The target was the NADH-ubiquinone oxidoreductase 51kDa subunit FMN-binding domain-containing protein from Nocardia camponoti.

Target sequence: MITVNVPRESAVADYLRQGGQRGLRRAFELGATRVRAEVELSGLRGHAGTGLPASIIWQTVASSSASDKYICGNADAGSATSVADHGVLERDPFRLLEGMVIAGYAVGAHVGYLYLCAEQPRAAAVISDAIGIARDEGWLGDDILESGFDFDVQLRVGGGAHICRETPTETADFVPSPQAITELFGHPTVVDDIPTLLSVPTVLAVGGSAFARVGRAAAQ

Starting minibinder sequence: MSEEGFDAEKVRRAFIEFIEALYKNGLISEEQKEKAIEIIKNASPVVLRRLAELFIYDPGLFLFLLGYPEKFRAYVKSLEEEEER

Here is the predicted structure of the unmutated complex.
């Protein structure tokens, strides 16, 4: 029997027992450039492997001279995909948050936005609670894990449906471009789907090459 | 995952290497590693495909199962029972 809804103290303990935050600690040991290299070695791609390599997107944002940059996780990308993403987020919210922190560190972003579907209020409640717990544990906020790195996550309900598909120009939070860096509120932003962000801590914990071998074998 | 591209033995080897990497990096104990590898070595191709899908979409659950070998065995058994239906 697999248990996904446990008391708060048990949820923190369970996450740490399964290696939670080891990927993030490894990221801080490696430094942002080496983190991006591990993501490149991993072969991680959005859209179930059909999108651009995550490493290309991250490097593009990292190379921008903009003073503000963001990380965006979009779980409001359509009906069927959104339902699946919300279910996984309810079971593993801390891994998503850890993935967002690692992405932020890798590109020099200090704020993440997580877009959730308005029709799934349970997921919003679970994620909101997890963010609060993560702040209390030093996994979000200032000086995360005594690293000197600051990062926090803000929840947004609705408004994400246009990010990766047909985002209208200048009528939404995002300005879409197939050849340019995606911008949120006018600033360069890494936009990743939920499975991609959930995989990031694992990539850092085991190394990109080990992760890539499973991913390549599974795709074949 | 398409059945057309699925090489179960390549996936089996990749999972074993992944579990070894978890051990080498201090994420699981030697006992957890040994028990997880035993489960992977004995898994049917259909189970391996299902585990590969789990790894890609819900890696947190996959990692949780590696930390609790008895739960991992039960999960694999549940996949085998679905296959029979």

All structures and changes in binding described here were computed, not measured.

## Candidate 1: F18M

Phe18, in the binder's first helix, lay against target residues Thr202, Val206 and Val214. Once F18M was in the sequence, predicted affinity was far lower, and the starting design remained the parent. The complex could not be modelled reliably, leaving no new contacts to interpret. Methionine is also hydrophobic, so the flat, rigid shape of the ring may have mattered here.

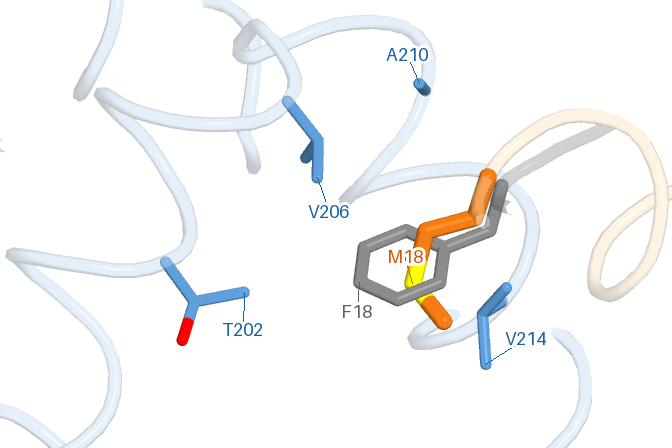
F18M is shown with the old side chain in gray, the new one in orange, and target residues Thr202, Val206, Ala210 and Val214 in blue. Each close-up shows one of several predicted models, with close polar atoms joined by dashes; the text follows the consensus of the predictions, so the two can differ.

## Candidate 2: F18A

F18A cut the same ring, which touched the target's Thr202, Val206 and Val214, back to a methyl group. Per the model, binding moved downward relative to the parent. Ala18 reached only Val206 of the target, and the binder shifted. Alanine probably left this largely nonpolar patch underfilled, though the contacts did not explain why it cost less than methionine.

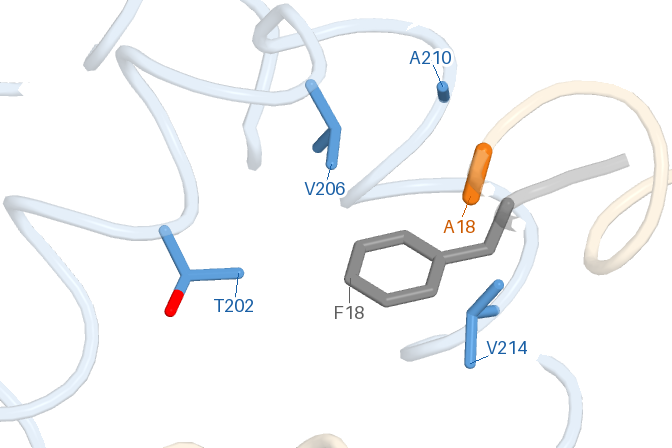
F18A appears beside target residues Thr202, Val206, Ala210 and Val214.

## Candidate 3: V11H

Val11, earlier in the binder's first helix, rested on target Ala217. With V11H, the binder was predicted to engage the target less readily. His11 touched the target's Val214, Ala217 and Ala218 and hydrogen-bonded to the backbone of both alanines. However, the binder moved, and its Phe18 lost target Val206. Making room for the larger, polar ring may have cost more than the hydrogen bonds returned.

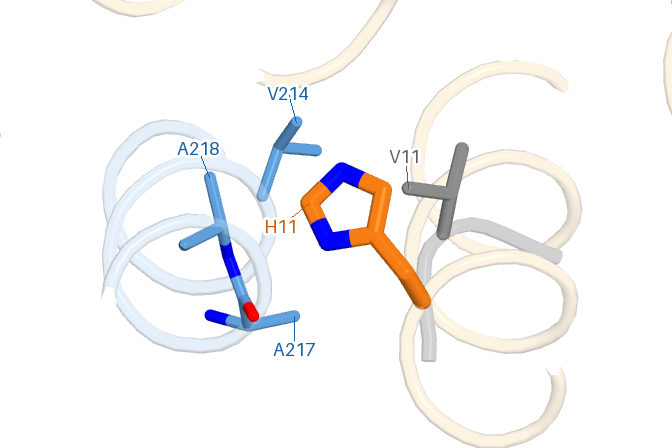
V11H is shown with target residues Val214, Ala217 and Ala218.

## Candidate 4: L27E

Leu27, in the loop after the binder's first helix, contacted target Arg22 and Ala205. For the L27E variant, computed affinity fell relative to the parent. Glu27 kept only Ala205 and formed no salt bridge with the arginine. The binder also settled differently, its Tyr68 losing target Arg17. This spot seemed to suit a nonpolar side chain despite the positive charge nearby.

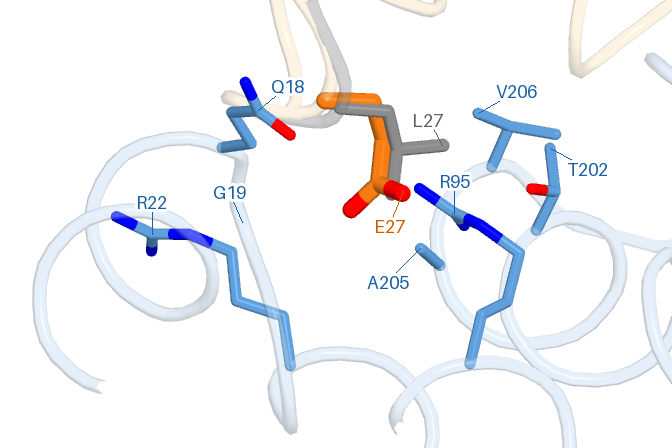
L27E, with the old binder overlaid on the new pose, is shown among target residues Gln18, Gly19, Arg22, Arg95, Thr202, Ala205 and Val206.

## Candidate 5: P59S

Pro59, at the start of the binder's fourth helix, sat against target Leu198 and Ser199. Once P59S was in place, predicted affinity was higher, and this candidate became the parent. Ser59 hydrogen-bonded to target Ser199, which proline's side chain cannot do. That pairing of small polar residues plausibly outweighed the loss of contacts from binder Ala52 to target Ala218 and from binder Tyr68 to target Arg17.

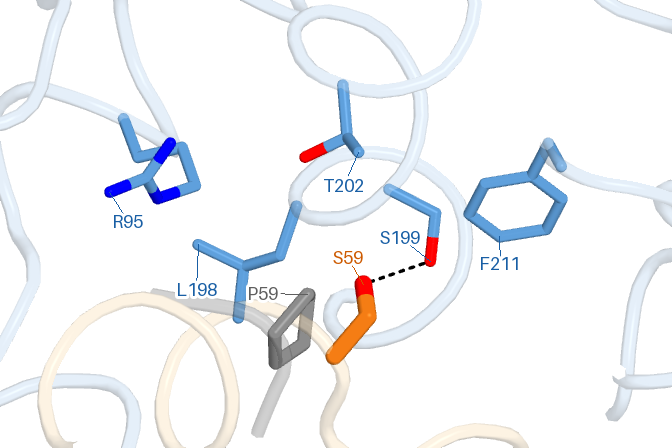
P59S appears with target residues Arg95, Leu198, Ser199, Thr202 and Phe211.

## Candidate 6: F15R

Phe15, in the binder's first helix, leaned on target Val214. Modelled binding after F15R moved sharply downward, and the parent was kept. Arg15 only grazed the target's Val214 and Ala218, and other contacts along the helix disappeared, including the salt bridge from binder Glu17 to target Arg213. A charged group was probably a poor substitute for an aromatic ring against valine.

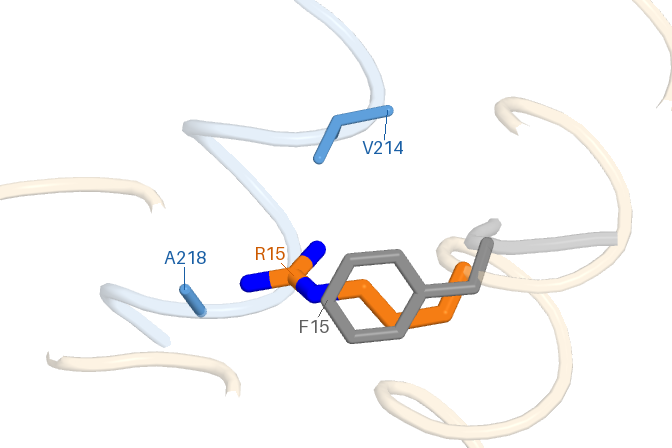
F15R is shown next to target residues Val214 and Ala218.

## Candidate 7: Y57A

Tyr57, in the binder's third helix, made only marginal contact with target Pro195. Carrying Y57A, the binder was expected to bind more readily, and the mutation was carried forward. Ala57 fitted against target Ala48. The tyrosine had offered little contact for its bulk, and removing it may have let this end of the helix sit more comfortably.

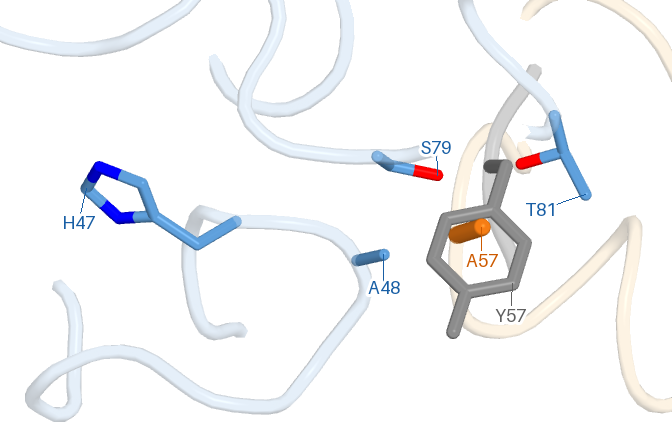
Y57A appears with target residues His47, Ala48, Ser79 and Thr81.

## Candidate 8: F55Y

Phe55, also in the binder's third helix, pressed against target Phe211 and Val214. For the F55Y variant, predicted affinity fell below the parent's. Tyr55 retained both contacts and added a hydrogen bond to the backbone of Phe211, so the contacts alone did not explain the decline. One possibility is that stripping water from the hydroxyl in this nonpolar setting cost more than the bond repaid.

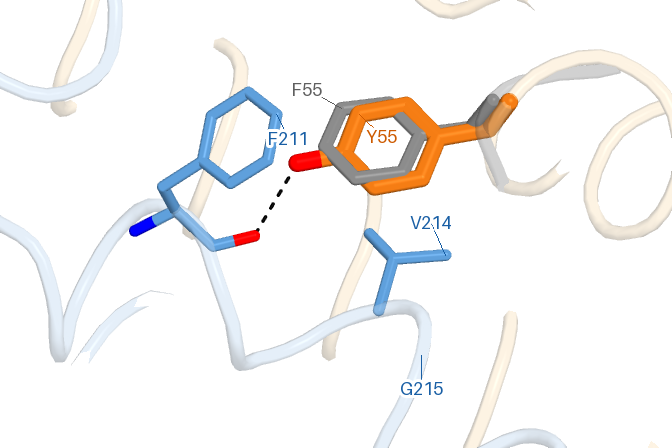
F55Y is shown against target residues Phe211, Val214 and Gly215.

## Candidate 9: F18H/L27I/L63K

In the parent, Phe18 now touched target Phe211, Leu27 touched target Thr202 and Ala205, and Leu63 of the fourth helix also met Thr202. Once F18H/L27I/L63K was in the sequence, computed affinity was far lower. No trustworthy placement of the binder emerged. Putting polar or charged groups at hydrophobic positions 18 and 63 was a likely cause, but no single mutation could be blamed.

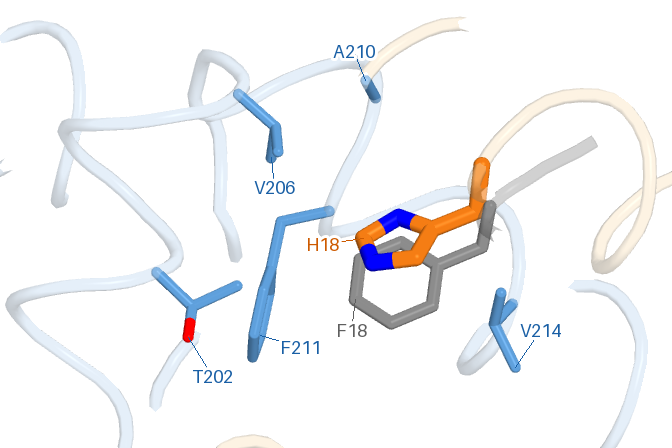
F18H is shown with target residues Thr202, Val206, Ala210, Phe211 and Val214.

## Candidate 10: A21V

Ala21, in the binder's first helix, lay just within reach of target Val206 and Ala210. Per the model, binding after A21V moved neither up nor down to any clear extent, and the mutation was not kept. Val21 made firmer contact with Val206, while binder Asn25 traded its contact with target Ala205 for a backbone hydrogen bond involving target Arg22. These small changes may have cancelled out.

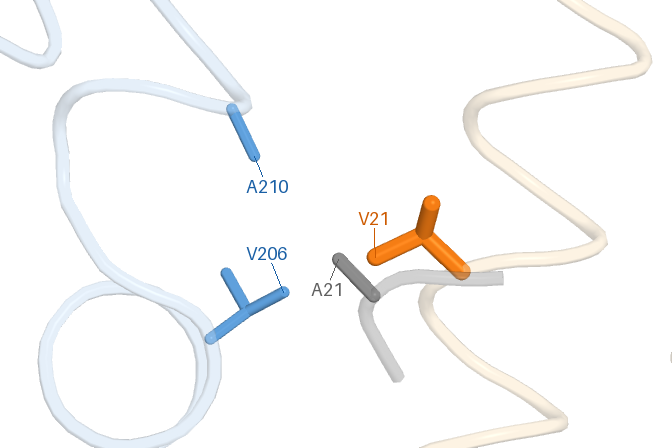
A21V appears beside target residues Val206 and Ala210.

## Candidate 11: F6A/D7P/A57F

In the binder's opening loop, Phe6 rested on target Ala218 and Asp7 brushed target Gln220; farther along, binder Ala57 met target Ala48. With F6A/D7P/A57F, the binder was predicted to bind less readily. Ala6 had no consistent partner, Pro7 still brushed Gln220, and Phe57 contacted the target's Ala48 and Gly49. Losing the ring at position 6, stiffening the loop or restoring aromatic bulk at 57 could each have contributed.

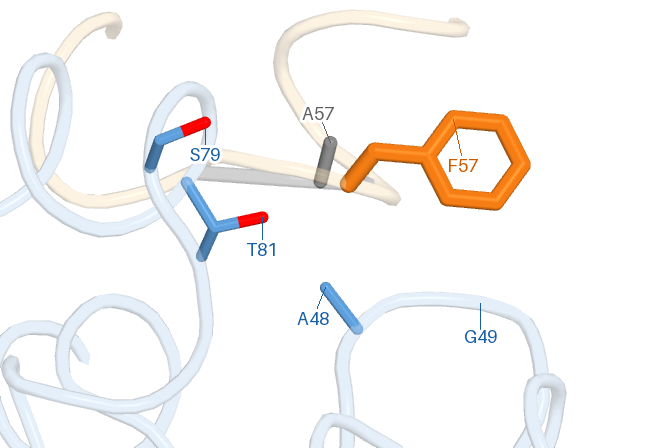
A57F is shown with target residues Ala48, Gly49, Ser79 and Thr81.

## Candidate 12: K71D

Lys71, in the binder's fifth helix, had no lasting contact with the target. For the K71D variant, modelled affinity rose, making it the new parent. Asp71 formed a salt bridge with target Arg91, and the binder's Leu61 and Leu63 gained contacts with target His86 and Ser199, respectively. Reversing the charge probably turned repulsion from the arginine into attraction.

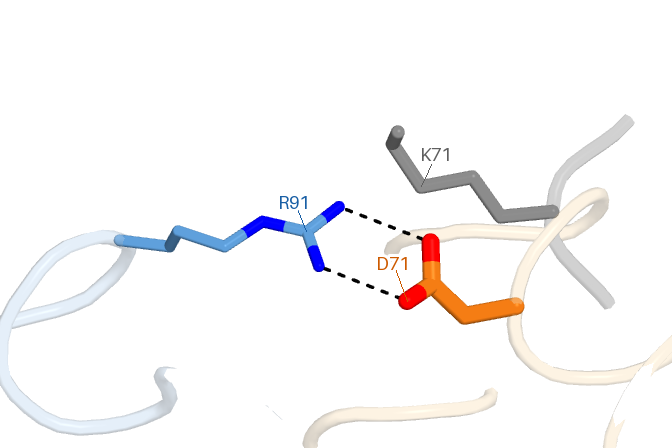
K71D appears with target residue Arg91.

## Candidate 13: F64Y

Phe64, in the binder's fourth helix, lay across target Val88, Arg91 and Asp92. Once F64Y was introduced, predicted affinity was much lower. Tyr64 retained only Arg91, and binder Gly60 lost its backbone hydrogen bond to target Ser199. The added hydroxyl found no hydrogen-bond partner on the target and may have pushed the ring out of place, disturbing the rest of the helix.

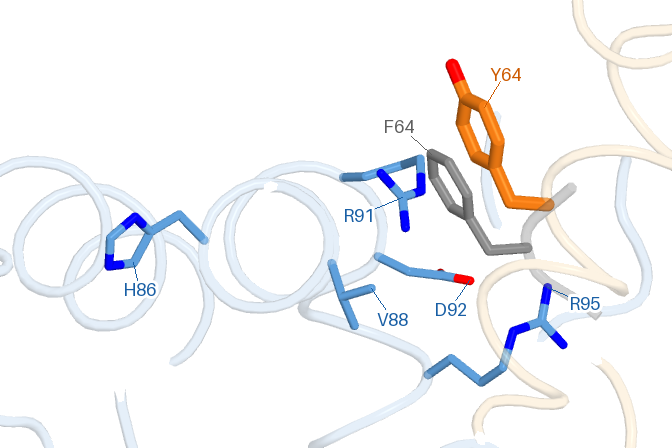
F64Y is shown among target residues His86, Val88, Arg91, Asp92 and Arg95.

## Candidate 14: L27Y

The binder's loop residue Leu27 by now contacted target Gly19, Thr202 and Ala205. Computed binding after L27Y moved steeply downward from the parent's. Yet Tyr27 kept those partners, reached target Pro201, and hydrogen-bonded to target Arg95 and the Thr202 backbone. Elsewhere, binder Val11 lost target Ala218, and binder Ile56 moved from target Gly215 to Ala218. The contacts did not account for so large a drop, though the bulky ring may have strained the fit.

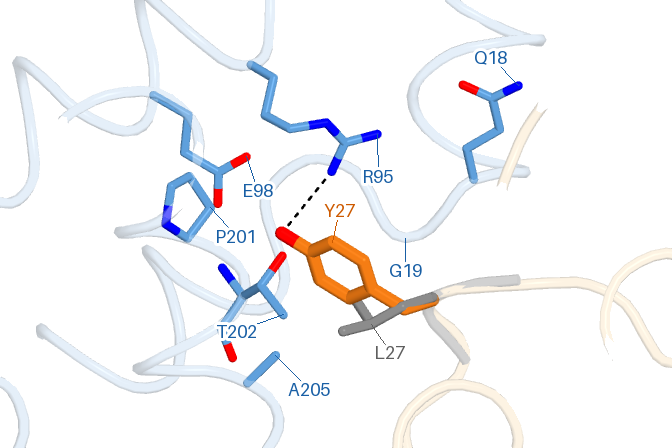
L27Y appears with target residues Gln18, Gly19, Arg95, Glu98, Pro201, Thr202 and Ala205.

## Candidate 15: I56L/L61Y/Y68H

Ile56 in the binder's third helix touched target Gly215, and Leu61 in the fourth touched target His86. The binder's loop residue Tyr68 lay against target Arg91 and hydrogen-bonded to its backbone. With I56L/L61Y/Y68H, the binder was predicted to bind more readily, and all three mutations passed into the parent.

Leu56 contacted the target's Ala218 and Ala219. Tyr61 hydrogen-bonded to His86 while resting on it and on target Val88, whereas His68 merely skimmed Arg91. The new contacts at 56 and 61 may have outweighed the loss at 68, but this candidate did not separate their effects.

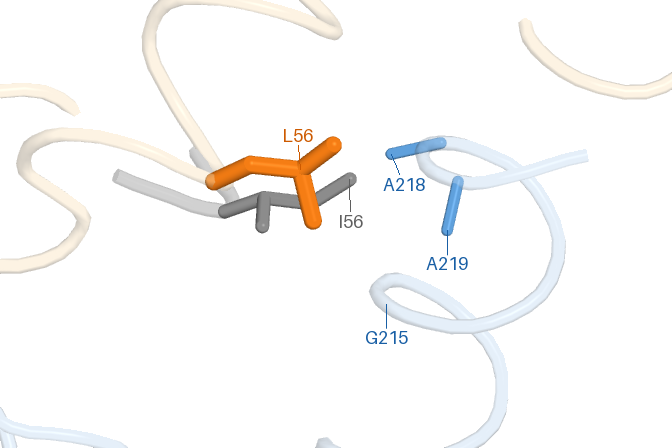
I56L is shown beside target residues Gly215, Ala218 and Ala219.

## Candidate 16: Y61Q

Y61Q replaced the binder's new tyrosine, which touched target His86 and Val88 and hydrogen-bonded to the histidine. For this variant, predicted affinity fell relative to the parent. Gln61 lost His86 and kept only a faint contact with Val88. Glutamine can also form hydrogen bonds, so the ring was probably useful both for covering the surface and for positioning the hydroxyl.

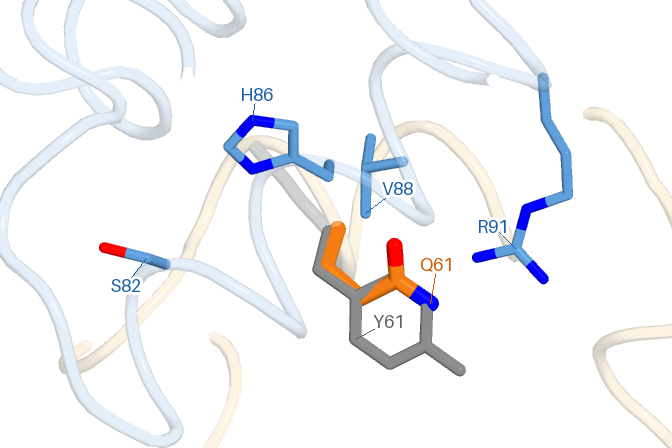
Y61Q appears with target residues Ser82, His86, Val88 and Arg91.

## Candidate 17: A57Q

In this parent, Ala57 of the third helix no longer held a stable contact with the target. Once A57Q was in the sequence, expected affinity was essentially unchanged, and alanine stayed. Gln57 reached target Ala48 with no evident benefit. The position seemed to tolerate a longer, flexible side chain, although the designs with an aromatic ring there had fared less well.

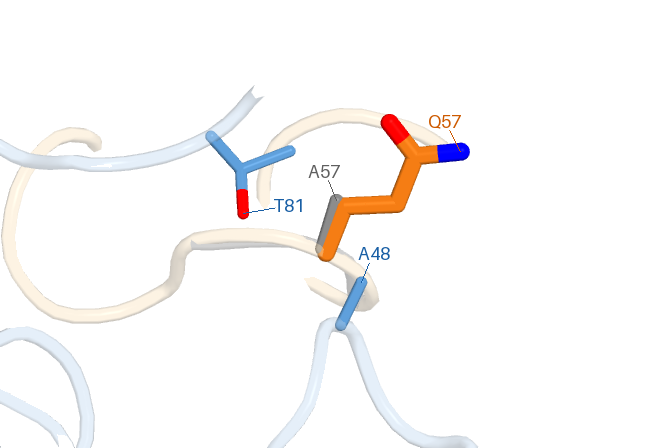
A57Q is shown near target residues Ala48 and Thr81.

## Candidate 18: F15W/L27T/L56E

The binder's Phe15 sat on target Val214, its Leu27 on target Gly19, Thr202 and Ala205, and its Leu56 on target Ala218 and Ala219. Per the model, binding after F15W/L27T/L56E moved far downward, and the parent stood. Trp15 kept Val214 and hydrogen-bonded to its backbone, but Thr27 made only glancing contacts, and Glu56 left its former partners to hover near target Ala48 and Gly49. Losing the nonpolar contacts of both leucines was a plausible cause, though tryptophan's bulk could not be excluded.

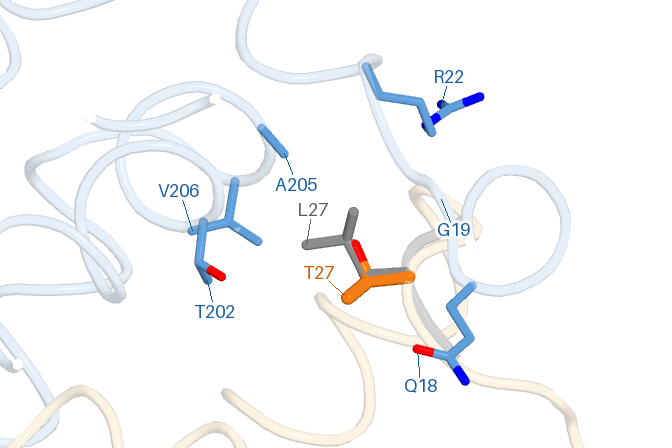
L27T appears among target residues Gln18, Gly19, Arg22, Thr202, Ala205 and Val206.

## The resulting design

Candidate 15 was the best overall, carrying I56L/Y57A/P59S/L61Y/Y68H/K71D relative to the start. It was predicted to bind far better than the starting design, and its interface was modelled with confidence.

Final sequence: MSEEGFDAEKVRRAFIEFIEALYKNGLISEEQKEKAIEIIKNASPVVLRRLAELFLADSGYFLFLLGHPEDFRAYVKSLEEEEER

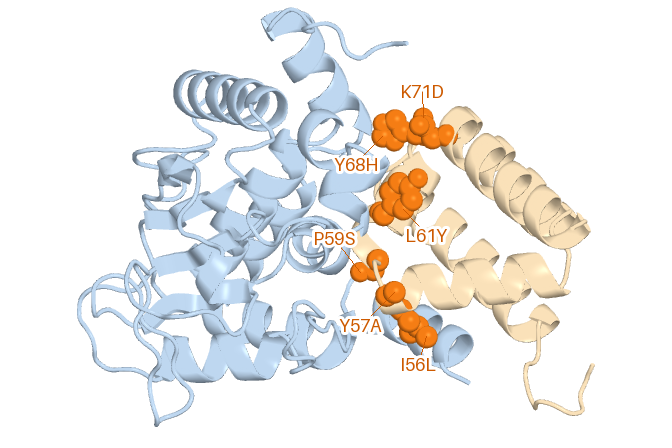
The whole final complex is shown with the target in pale blue, the binder in pale orange, and the side chains that differ from the start as orange spheres.

The predictions favored a hydrophobic binder face along the target's helical stretch from Thr202 to Ala219. Phenylalanines at binder positions 15, 18 and 55 gathered around target Val214, with the latter two also meeting Phe211. Leucine at 27 covered target Gly19, Thr202 and Ala205. Leucine at 56 covered target Ala218 and Ala219, although its contribution was never isolated.

Beside that face, the predictions favored polar groups with specific partners: binder Ser59 with target Ser199, binder Tyr61 with target His86, and binder Asp71 with target Arg91. Binder position 64 did better with phenylalanine than tyrosine against target Val88 and Arg91, while alanine was enough at 21 and 57.

They disfavored charge at binder positions 15 and 27, loss of the ring at 18 or 61, and tyrosine at 27, 55, 57 or 64. Extra hydrogen bonds were no guarantee of progress, since His11, Tyr27 and Tyr55 all formed them and still lowered predicted affinity. The computed results favored keeping the close-fitting nonpolar side chains and placing polar ones around them, wherever the target offered a partner.